Shaping an antibody to fit a STAS domain

The surface this antibody covers runs along the target's N-terminal tail and first strand, with a helix on one side and neighboring strands and a C-terminal patch on the other. It offers exposed backbone, hydrophobic side chains and a few acidic groups. The target is a STAS domain-containing protein from the Rhizobium/Agrobacterium group.

Target sequence: MVPEILTLPSSLSIRGITAAHESLLDALKTNKAVTIDIPADAHADLSFIQLIEASRVYARTEGKYVTLMKPASQSVLDTLRRGGFLNDMDEASRLFWLHGKEIQ

Starting antibody Fv: VH: EVQLVESGGGLVQPGGSLRLSCAASGFEYDADFMHWVRQAPGKGLEWVASIFMLNGDTSYADSVKGRFTISADTSKNTAYLQMNSLRAEDTAVYYCARDALKKVGPFRSQLVMGYWGQGTLVTVSS VL: DIQMTQSPSSLSASVGDRVTITCRASQSISSYLAWYQQKPGKAPKLLIYSASSLQSGVPSRFSGSRSGTDFTLTISSLQPEDFATYYCQQYYPGYPPTFGQGTKVEIK

Folding the sequences together gives this model.
């Protein structure tokens, strides 16, 4: 089954986060499975990480699925590290953010 | 540079088996499908099977169900097609294909068979 | 399963001619339709995706359009290198992919 693929803008500033939030919410309202494509050159900050994490919680509550198109880029990985997300990453988060790959 | 390289084709008797391989390289994403598409001599393209590279979910054409098995080794970015109980009508060039991620709107993308290997010939003959 | 009915099965045309090839889907597939070019002995090459979007590196003389379940590939001015067989393919979510039977374009 081919999921709905949401491609995010490279600029994930305050304006970009608002657009990403609206798009992700709309996709999750109408689809059981959503795949998120984060461009490799995206400048993701902590508010972006929190948006994605909130969307994972919402999807779990609704019996829906959220997946990344590819493992977190170095930029996203650096932001996860700064936010402390890598310190206690559970298996589900490791599969989501890293597709099961080891942190380097 | 994206590459798909098929191997494993050859001549086999009816009722025999072959295993095809498709090695992929240069892809940045893994939440996509690899496909086998065949073309009998002088005929059109026929989808055979697909596998979702991230979790191994499979699908098959009715013409090959129960005889063919698609699988993947995600650590090698390689898909396989195990072909059993081969018949003369399975004679074809077998292409491996992989999805290209295409932007179709400001926040939307699609997966489409954008990358194709060179093909490997399977001949099923007495 | 979704059937793709492609027409004509073959055509002959002269360099410079406008060529049209059609596919009809047996049900709605939205814009989930691709067009491929295949030359003898070669793998198919993606020309058009999402019914009308031109693949990178494909000449602008190629275009695609949709009207309901009817899809058209147009070559506005046929060139010698366009001698090939053309296939449509649906990739509608939740269905196995299917191809049209192909259209062989021959240069007169």
């Amino acid at each position: 089954m081919v999921p709905e693929i949401l491609t995010l803008p490279s600029s994930l500033s305050i304006r970009g986060i608002t657009a990403a939030h609206e798009s992700l919410l709309d996709a999750l309202k109408t689809n059981k499975a959503v795949t998120i494509d984060i461009p490799a050159d995206a400048h993701a900050d902590l508010s972006f990480i929190q948006l994605i994490e909130a969307s994972r919680v919402y999807a779990r509550t609704e019996g829906k699925y959220v997946t990344l198109m590819k493992p977190a880029s170095q930029s996203v990985l650096d932001t996860l590290r700064r936010g402390g997300f890598l310190n206690d990453m559970d298996e589900a988060s490791r599969l989501f953010w890293l597709h099961g790959k080891e942190i380097q | 540079e994206v590459q798909l390289v098929e191997s494993g084709g050859g001549l086999v008797q009816p009722g025999g088996s072959l295993r095809l391989s498709c090695a992929a390289s240069g892809f940045e994403y893994d939440a996509d499908f690899m496909h086998w598409v065949r073309q009998a001599p002088g005929k059109g393209l026929e989808w055979v099977a697909s596998i979702f590279m991230l979790n191994g979910d499979t699908s098959y054409a009715d013409s090959v169900k129960g005889r063919f098995t698609i699988s993947a080794d995600t650590s090698k970015n390689t898909a396989y097609l195990q072909m059993n109980s081969l018949r003369a009508e399975d004679t074809a060039v077998y292409y491996c294909a992989r999805d290209a991620l295409k932007k179709v709107g400001p926040f939307r993308s699609q997966l489409v068979m954008g990358y194709w290997g060179q093909g490997t010939l399977v001949t099923v003959s007495s | 399963d979704i059937q793709m009915t492609q027409s004509p099965s073959s055509l002959s045309a002269s360099v410079g001619d406008r060529v049209t090839i059609t596919c009809r889907a047996s049900q709605s597939i939205s814009s989930y339709l691709a067009w491929y070019q295949q030359k003898p002995g070669k793998a198919p090459k993606l020309l058009i995706y999402s019914a009308s979007s031109l693949q990178s590196g494909v000449p602008s003389r190629f275009s695609g359009s949709r009207s309901g379940t009817d899809f058209t590939l147009t070559i506005s001015s046929l060139q010698p290198e366009d001698f090939a067989t053309y296939y449509c393919q649906q990739y509608y979510p939740g269905y196995p992919p299917t191809f049209g039977q192909g259209t062989k374009v021959e240069i007169k």

All structures and binding effects here are computed estimates, and it would take experiments to confirm them. Antibody residues are marked VH or VL and numbered sequentially along each chain; unmarked residues belong to the target. Each step is compared with the baseline, the best design so far.

Step 1. What happens with VH Y29S, D30H, R108H and S109H? VH Y29 and D30 contact target M69, with VH D30 also touching H99. VH R108 forms a salt bridge with E4, and VH S109 hydrogen-bonds to I5 and T7.

Prediction: The set strongly destabilizes the complex, leaving no reliable binding pose. Disturbing aromatic packing and a charge pair together may be too much, though no single replacement can be blamed.

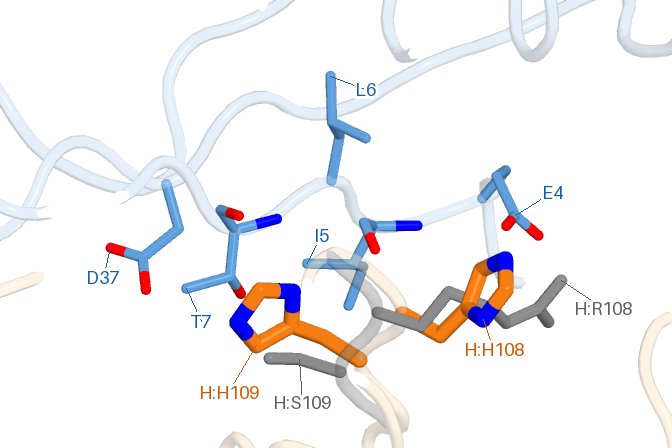
VH S109H and R108H overlaid on the baseline pose near target E4, I5 and T7, with old side chains gray, new ones orange and target residues blue. These views use one predicted model apiece and draw its polar contacts as dashes; the text follows the consensus of the predictions, so the two can differ.

Step 2. How about VH A31G, F33L and L111M? VH A31 rests on target M69, VH F33 grazes M1 and V2, and VH L111 lies against I5 and M69.

Prediction: These replacements destabilize the complex. VH G31 keeps its backbone hydrogen bond to M69 but loses the packing, while VH M111 adds P3 and VL G94 bonds to V2. The contacts do not clearly explain the loss.

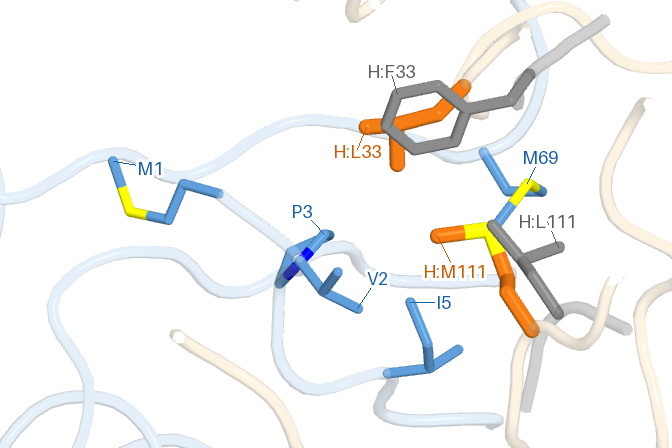
VH L111M and F33L beside target M1, P3, I5 and M69.

Step 3. What do VH F107W and S109L do? Both CDR-H3 positions pair with the backbone of the target's first strand. VH F107 also covers P9, A19 and S23, while VH S109 hydrogen-bonds to T7.

Prediction: The complex is greatly destabilized. The tryptophan reaches L8 and A20, and the leucine trades the T7 hydrogen bond for packing against T7 and D37. Elsewhere, VH D30 and L111 lose contacts with target M69, suggesting that the added bulk unsettles this design.

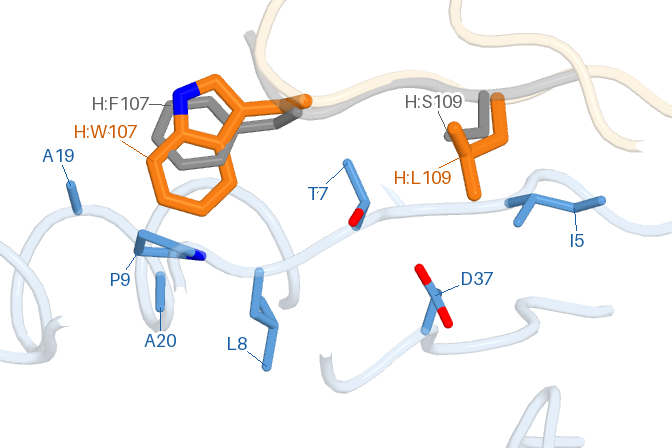
VH F107W and S109L among target I5, T7, P9, A19 and D37.

Step 4. What if VH A31G, F33H and F107W come with VL P93R? The old VH residues meet M69, the target's tail and the patch around P9, respectively. VL P93 sits against V2.

Prediction: This combination stabilizes the complex and becomes the baseline. VH W107 spreads across L6, L8, P9, A19 and A20, while VL R93 adds a salt bridge to E4 and a hydrogen bond to N31. VL Y91 and G94 engage target V2, though VH L111 leaves M69. Broader hydrophobic cover and charge pairing plausibly help, but their shares cannot be separated.

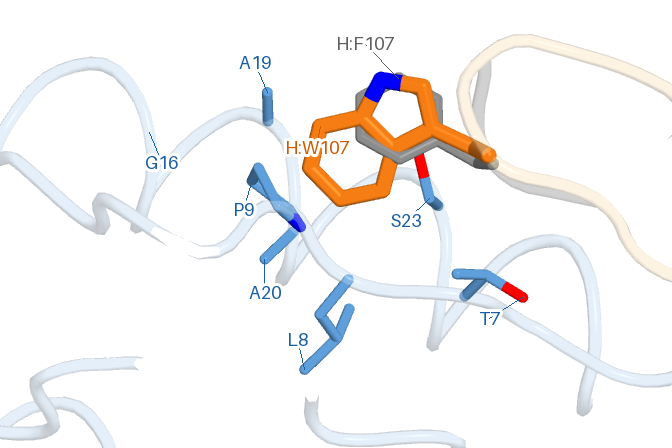
VH F107W beside target L8, P9, A19 and A20.

Step 5. How do VH D30Q and G31M fare with VL Y92V and G94Y? The VH pair bonds to the backbone of target M69, and VH D30 also holds H99. VL Y92 brushes V2, and VL G94 bonds to its backbone.

Prediction: They sharply destabilize the complex, and no dependable pose emerges. The glycines may permit close backbone approaches that large side chains obstruct.

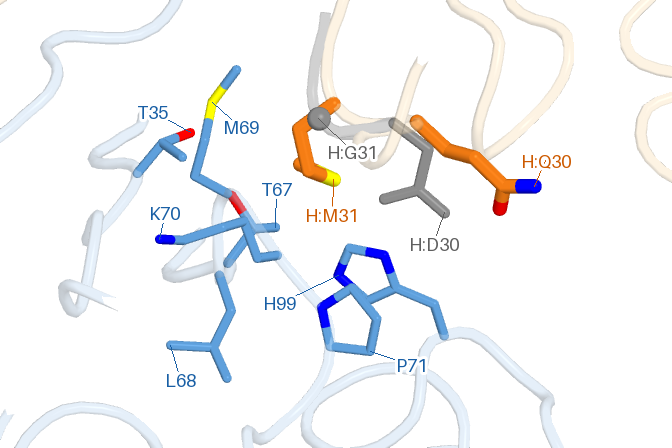
VH G31M and D30Q near target M69, K70 and H99.

Step 6. What follows from VH P106S and S109I with VL Y91W? VH P106 skims target T7, VH S109 hydrogen-bonds to it, and VL Y91 leans on V2.

Prediction: A large destabilization follows. VH I109 packs against I5, T7 and D37 without the serine's bond to T7. VL W91 still meets V2, but VL G94 loses its backbone bond there. The new packing may not repay those lost bonds.

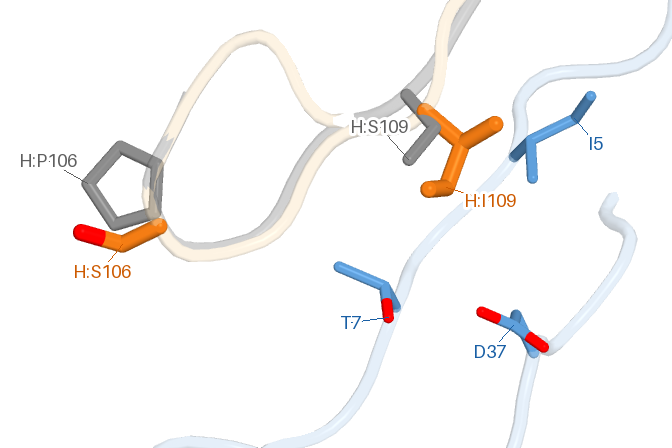
VH S109I and P106S beside target I5, T7 and D37.

Step 7. What about VH S109L with VL Y91W and Y95I? The serine lies along target I5 and T7, VL Y91 contacts V2, and VL Y95 just reaches M1.

Prediction: The trio strongly destabilizes the complex. With the antibody's placement uncertain, contacts cannot reveal why.

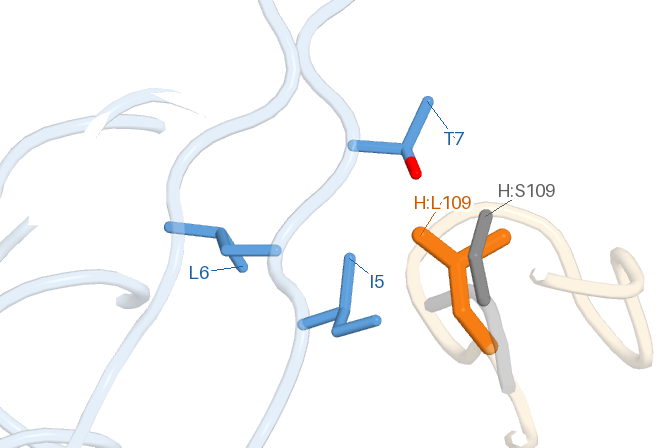
VH S109L overlaid on the baseline pose near target I5, L6 and T7.

Step 8. Where do VH S59N, L101F and S109I lead? VH S59 lightly touches target M1, VH L101 spans I5 and M69, and VH S109 bonds to I5 and T7.

Prediction: Together they destabilize the complex by a wide margin. VH F101 keeps the leucine's partners, VH N59 has no lasting contact, and VH I109 again swaps the T7 bond for packing. A branched isoleucine may fit poorly here, but it is never tested alone.

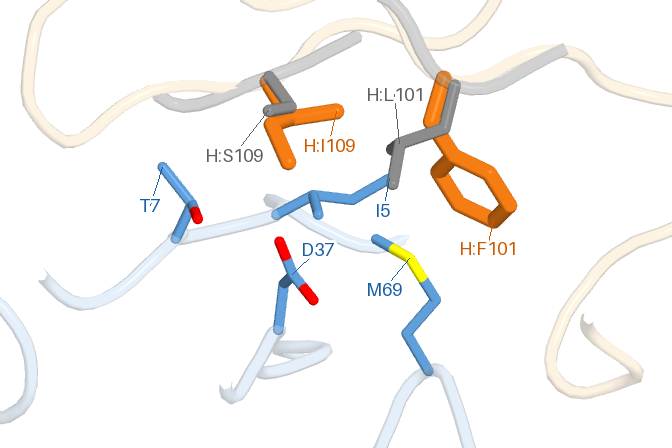
VH S109I and L101F with target I5, T7, D37 and M69.

Step 9. What is the effect of VH K103P and S109L? The lysine only grazes target T7, which the serine hydrogen-bonds.

Prediction: The pair greatly destabilizes the complex, and the antibody shifts position. VH P103 makes no steady contact, while VH L109 lies against I5, T7 and D37. A stiffer loop carrying more bulk may seat differently.

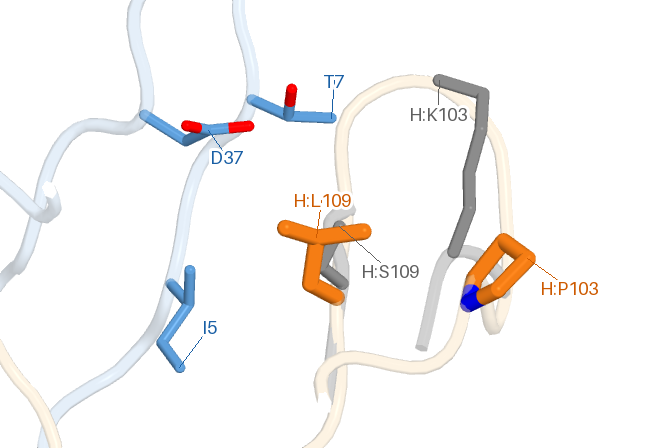
VH S109L and K103P near target I5, T7 and D37.

Step 10. How does the complex respond to VH A100V and L101V with VL R93P? VH A100 has no regular partner, VH L101 covers target I5 and M69, and VL R93 engages V2, E4 and N31.

Prediction: It is destabilized. The shorter VH V101 loses I5, the restored proline gives up E4 and N31, and VL Y91 and G94 lose their hold on target V2. This fits a useful role for the arginine, although the valines may contribute to the loss.

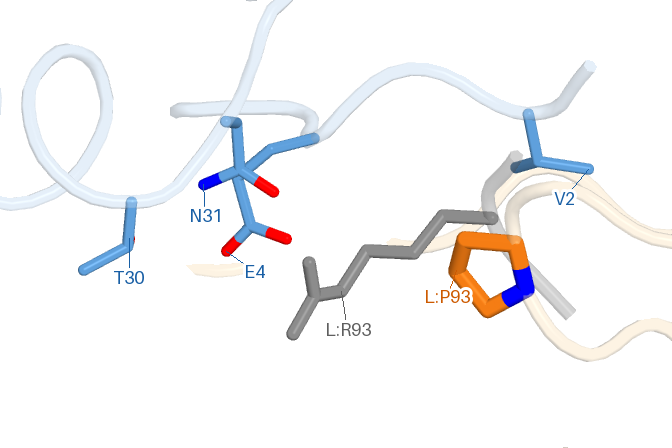
VL R93P beside target V2, E4 and N31.

Step 11. What happens when VH N55L accompanies VH K103P and S109L? VH N55, in CDR-H2, makes no consistent contact, while the other two sit by target T7.

Prediction: The set stabilizes the complex, and all three replacements enter the baseline. VH L55 packs against L95, VH F52 gains T67, and VH L109 covers I5, T7 and D37. Only VH N55L separates this design from step 9, so it accounts for the reversal, probably by adding a hydrophobic anchor. Leucine at VH 109 is evidently acceptable in this setting.

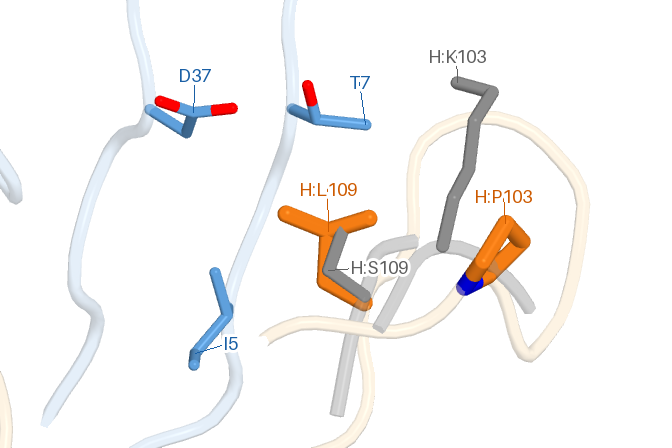
VH S109L and K103P with target I5, T7 and D37.

Step 12. What comes of VH D32N and L101I with VL R93Y? VH D32 brushes target M69, VH L101 rests on it, and VL R93 bonds to E4 and N31.

Prediction: The replacements destabilize the complex. The tyrosine touches V2, P3, E4 and N31 but lacks the arginine's polar bonds. VH I101 retains M69, yet VH D30 and G31 lose their backbone bonds to it. Wider packing seems a poor exchange for these interactions.

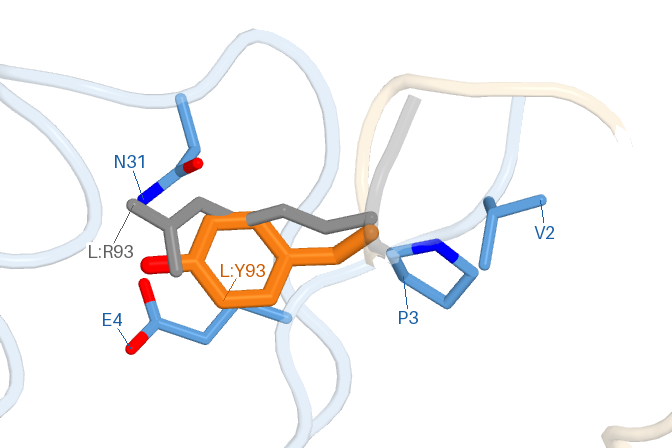
VL R93Y among target V2, P3, E4 and N31.

Step 13. How about VH D32L and F52H? The aspartate is at the fringe of target M69, and the phenylalanine lies against T67.

Prediction: The complex is severely destabilized, with no trustworthy pose. A more polar ring may weaken the T67 contact, or losing the aspartate may reshape CDR-H1.

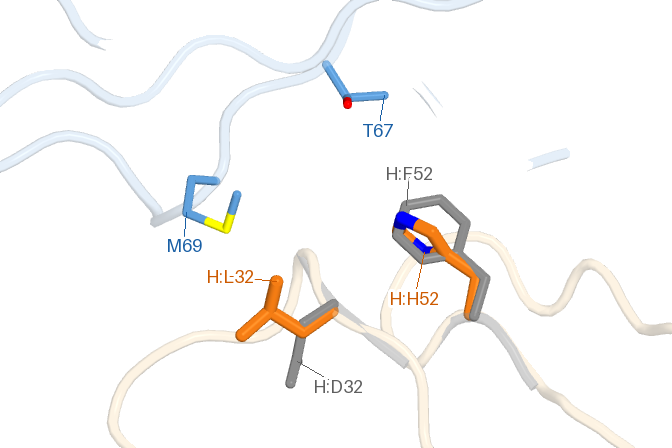
VH D32L and F52H near target T67 and M69.

Step 14. What do VH Y29F and L54P do alongside VL Y32W? VH Y29 contacts target M69 and K70, VH L54 meets H99, and VL Y32 hydrogen-bonds to E4.

Prediction: They strongly destabilize the complex and leave its arrangement unresolved. Proline could distort CDR-H2, and both tyrosine hydroxyls disappear, but the cause remains uncertain.

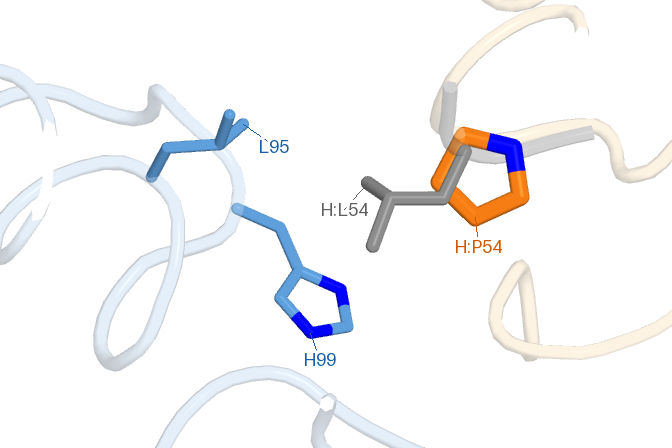
VH L54P overlaid on the baseline pose beside target L95 and H99.

Step 15. What changes with VH L101F and G105S? In this baseline, the leucine packs only against target M69, and the glycine has no steady partner.

Prediction: The pair stabilizes the complex and is carried forward. VH F101 spans I5 and M69, and VH R108 gains a salt bridge to D26. The ring probably fills that hydrophobic space better, though it did not rescue step 8. VH S105 makes no lasting contact but could influence the loop's shape.

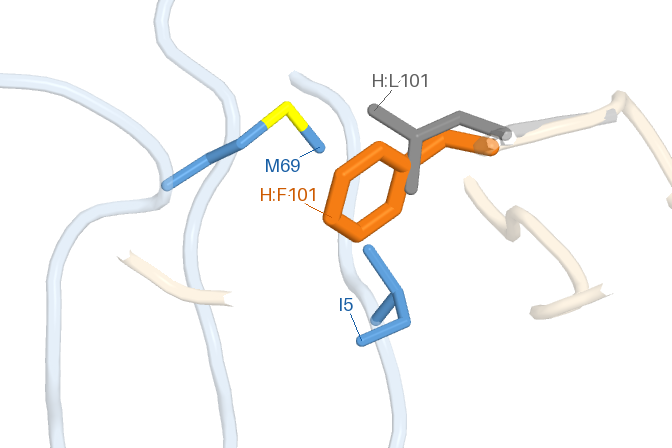
VH L101F beside target I5 and M69.

Step 16. How do VH L109G and VL R93H fare? The leucine covers target I5, T7 and D37, while the arginine bonds to E4 and N31.

Prediction: They greatly destabilize the complex. VH G109 keeps only its backbone bond to I5. VL H93 touches V2 and bonds to N31 but loses the salt bridge, and VH L55 leaves L95. Lost packing and lost charge pairing may both matter.

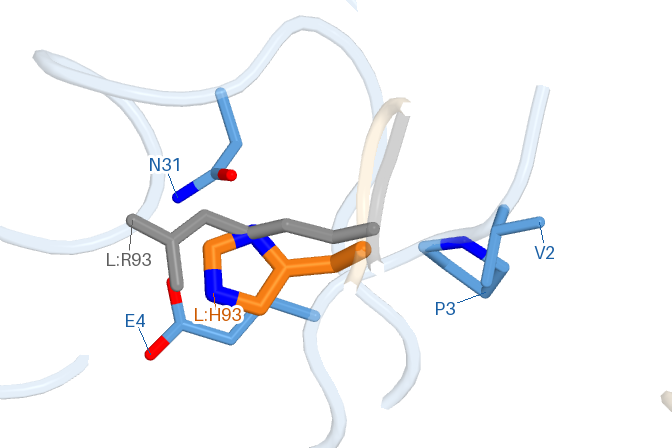
VL R93H near target V2, P3, E4 and N31.

The best design comes from step 15 and is predicted to form a far more stable complex than the starting antibody. It carries VH A31G, F33H, N55L, L101F, K103P, G105S, F107W and S109L, plus VL P93R.

Final sequence: VH: EVQLVESGGGLVQPGGSLRLSCAASGFEYDGDHMHWVRQAPGKGLEWVASIFMLLGDTSYADSVKGRFTISADTSKNTAYLQMNSLRAEDTAVYYCARDAFKPVSPWRLQLVMGYWGQGTLVTVSS VL: DIQMTQSPSSLSASVGDRVTITCRASQSISSYLAWYQQKPGKAPKLLIYSASSLQSGVPSRFSGSRSGTDFTLTISSLQPEDFATYYCQQYYRGYPPTFGQGTKVEIK

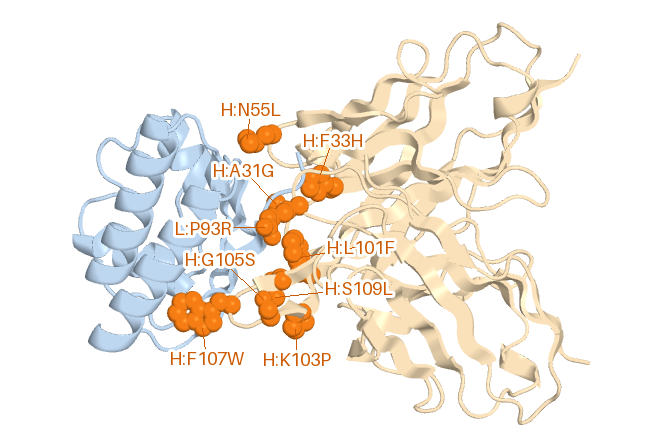
The whole final complex, with the target pale blue, the antibody pale orange and side chains that differ from the start as orange spheres.

Against this target, the predictions favor backbone pairing surrounded by hydrophobic packing. VH W107 and L109 pair with target T7 and I5, VH D30 and G31 with target M69, and VL G94 with target V2. The favored side chains are a broad aromatic at VH 107 between strand and helix, phenylalanine at VH 101 over I5 and M69, and hydrophobic residues at VH 52, 54 and 55 against T67, L95 and H99. Arginines at VH 108 and VL 93 complement the acidic E4, with the former also reaching D26.

The predictions argue against combinations that remove those charges, crowd the glycines at VH 31 and VL 94, or disrupt CDR-H2 packing. VH 109 needs particular care: serine is tolerated, leucine appears in an improved design only alongside VH L55, and every set with histidine, isoleucine or glycine there is predicted to destabilize the complex.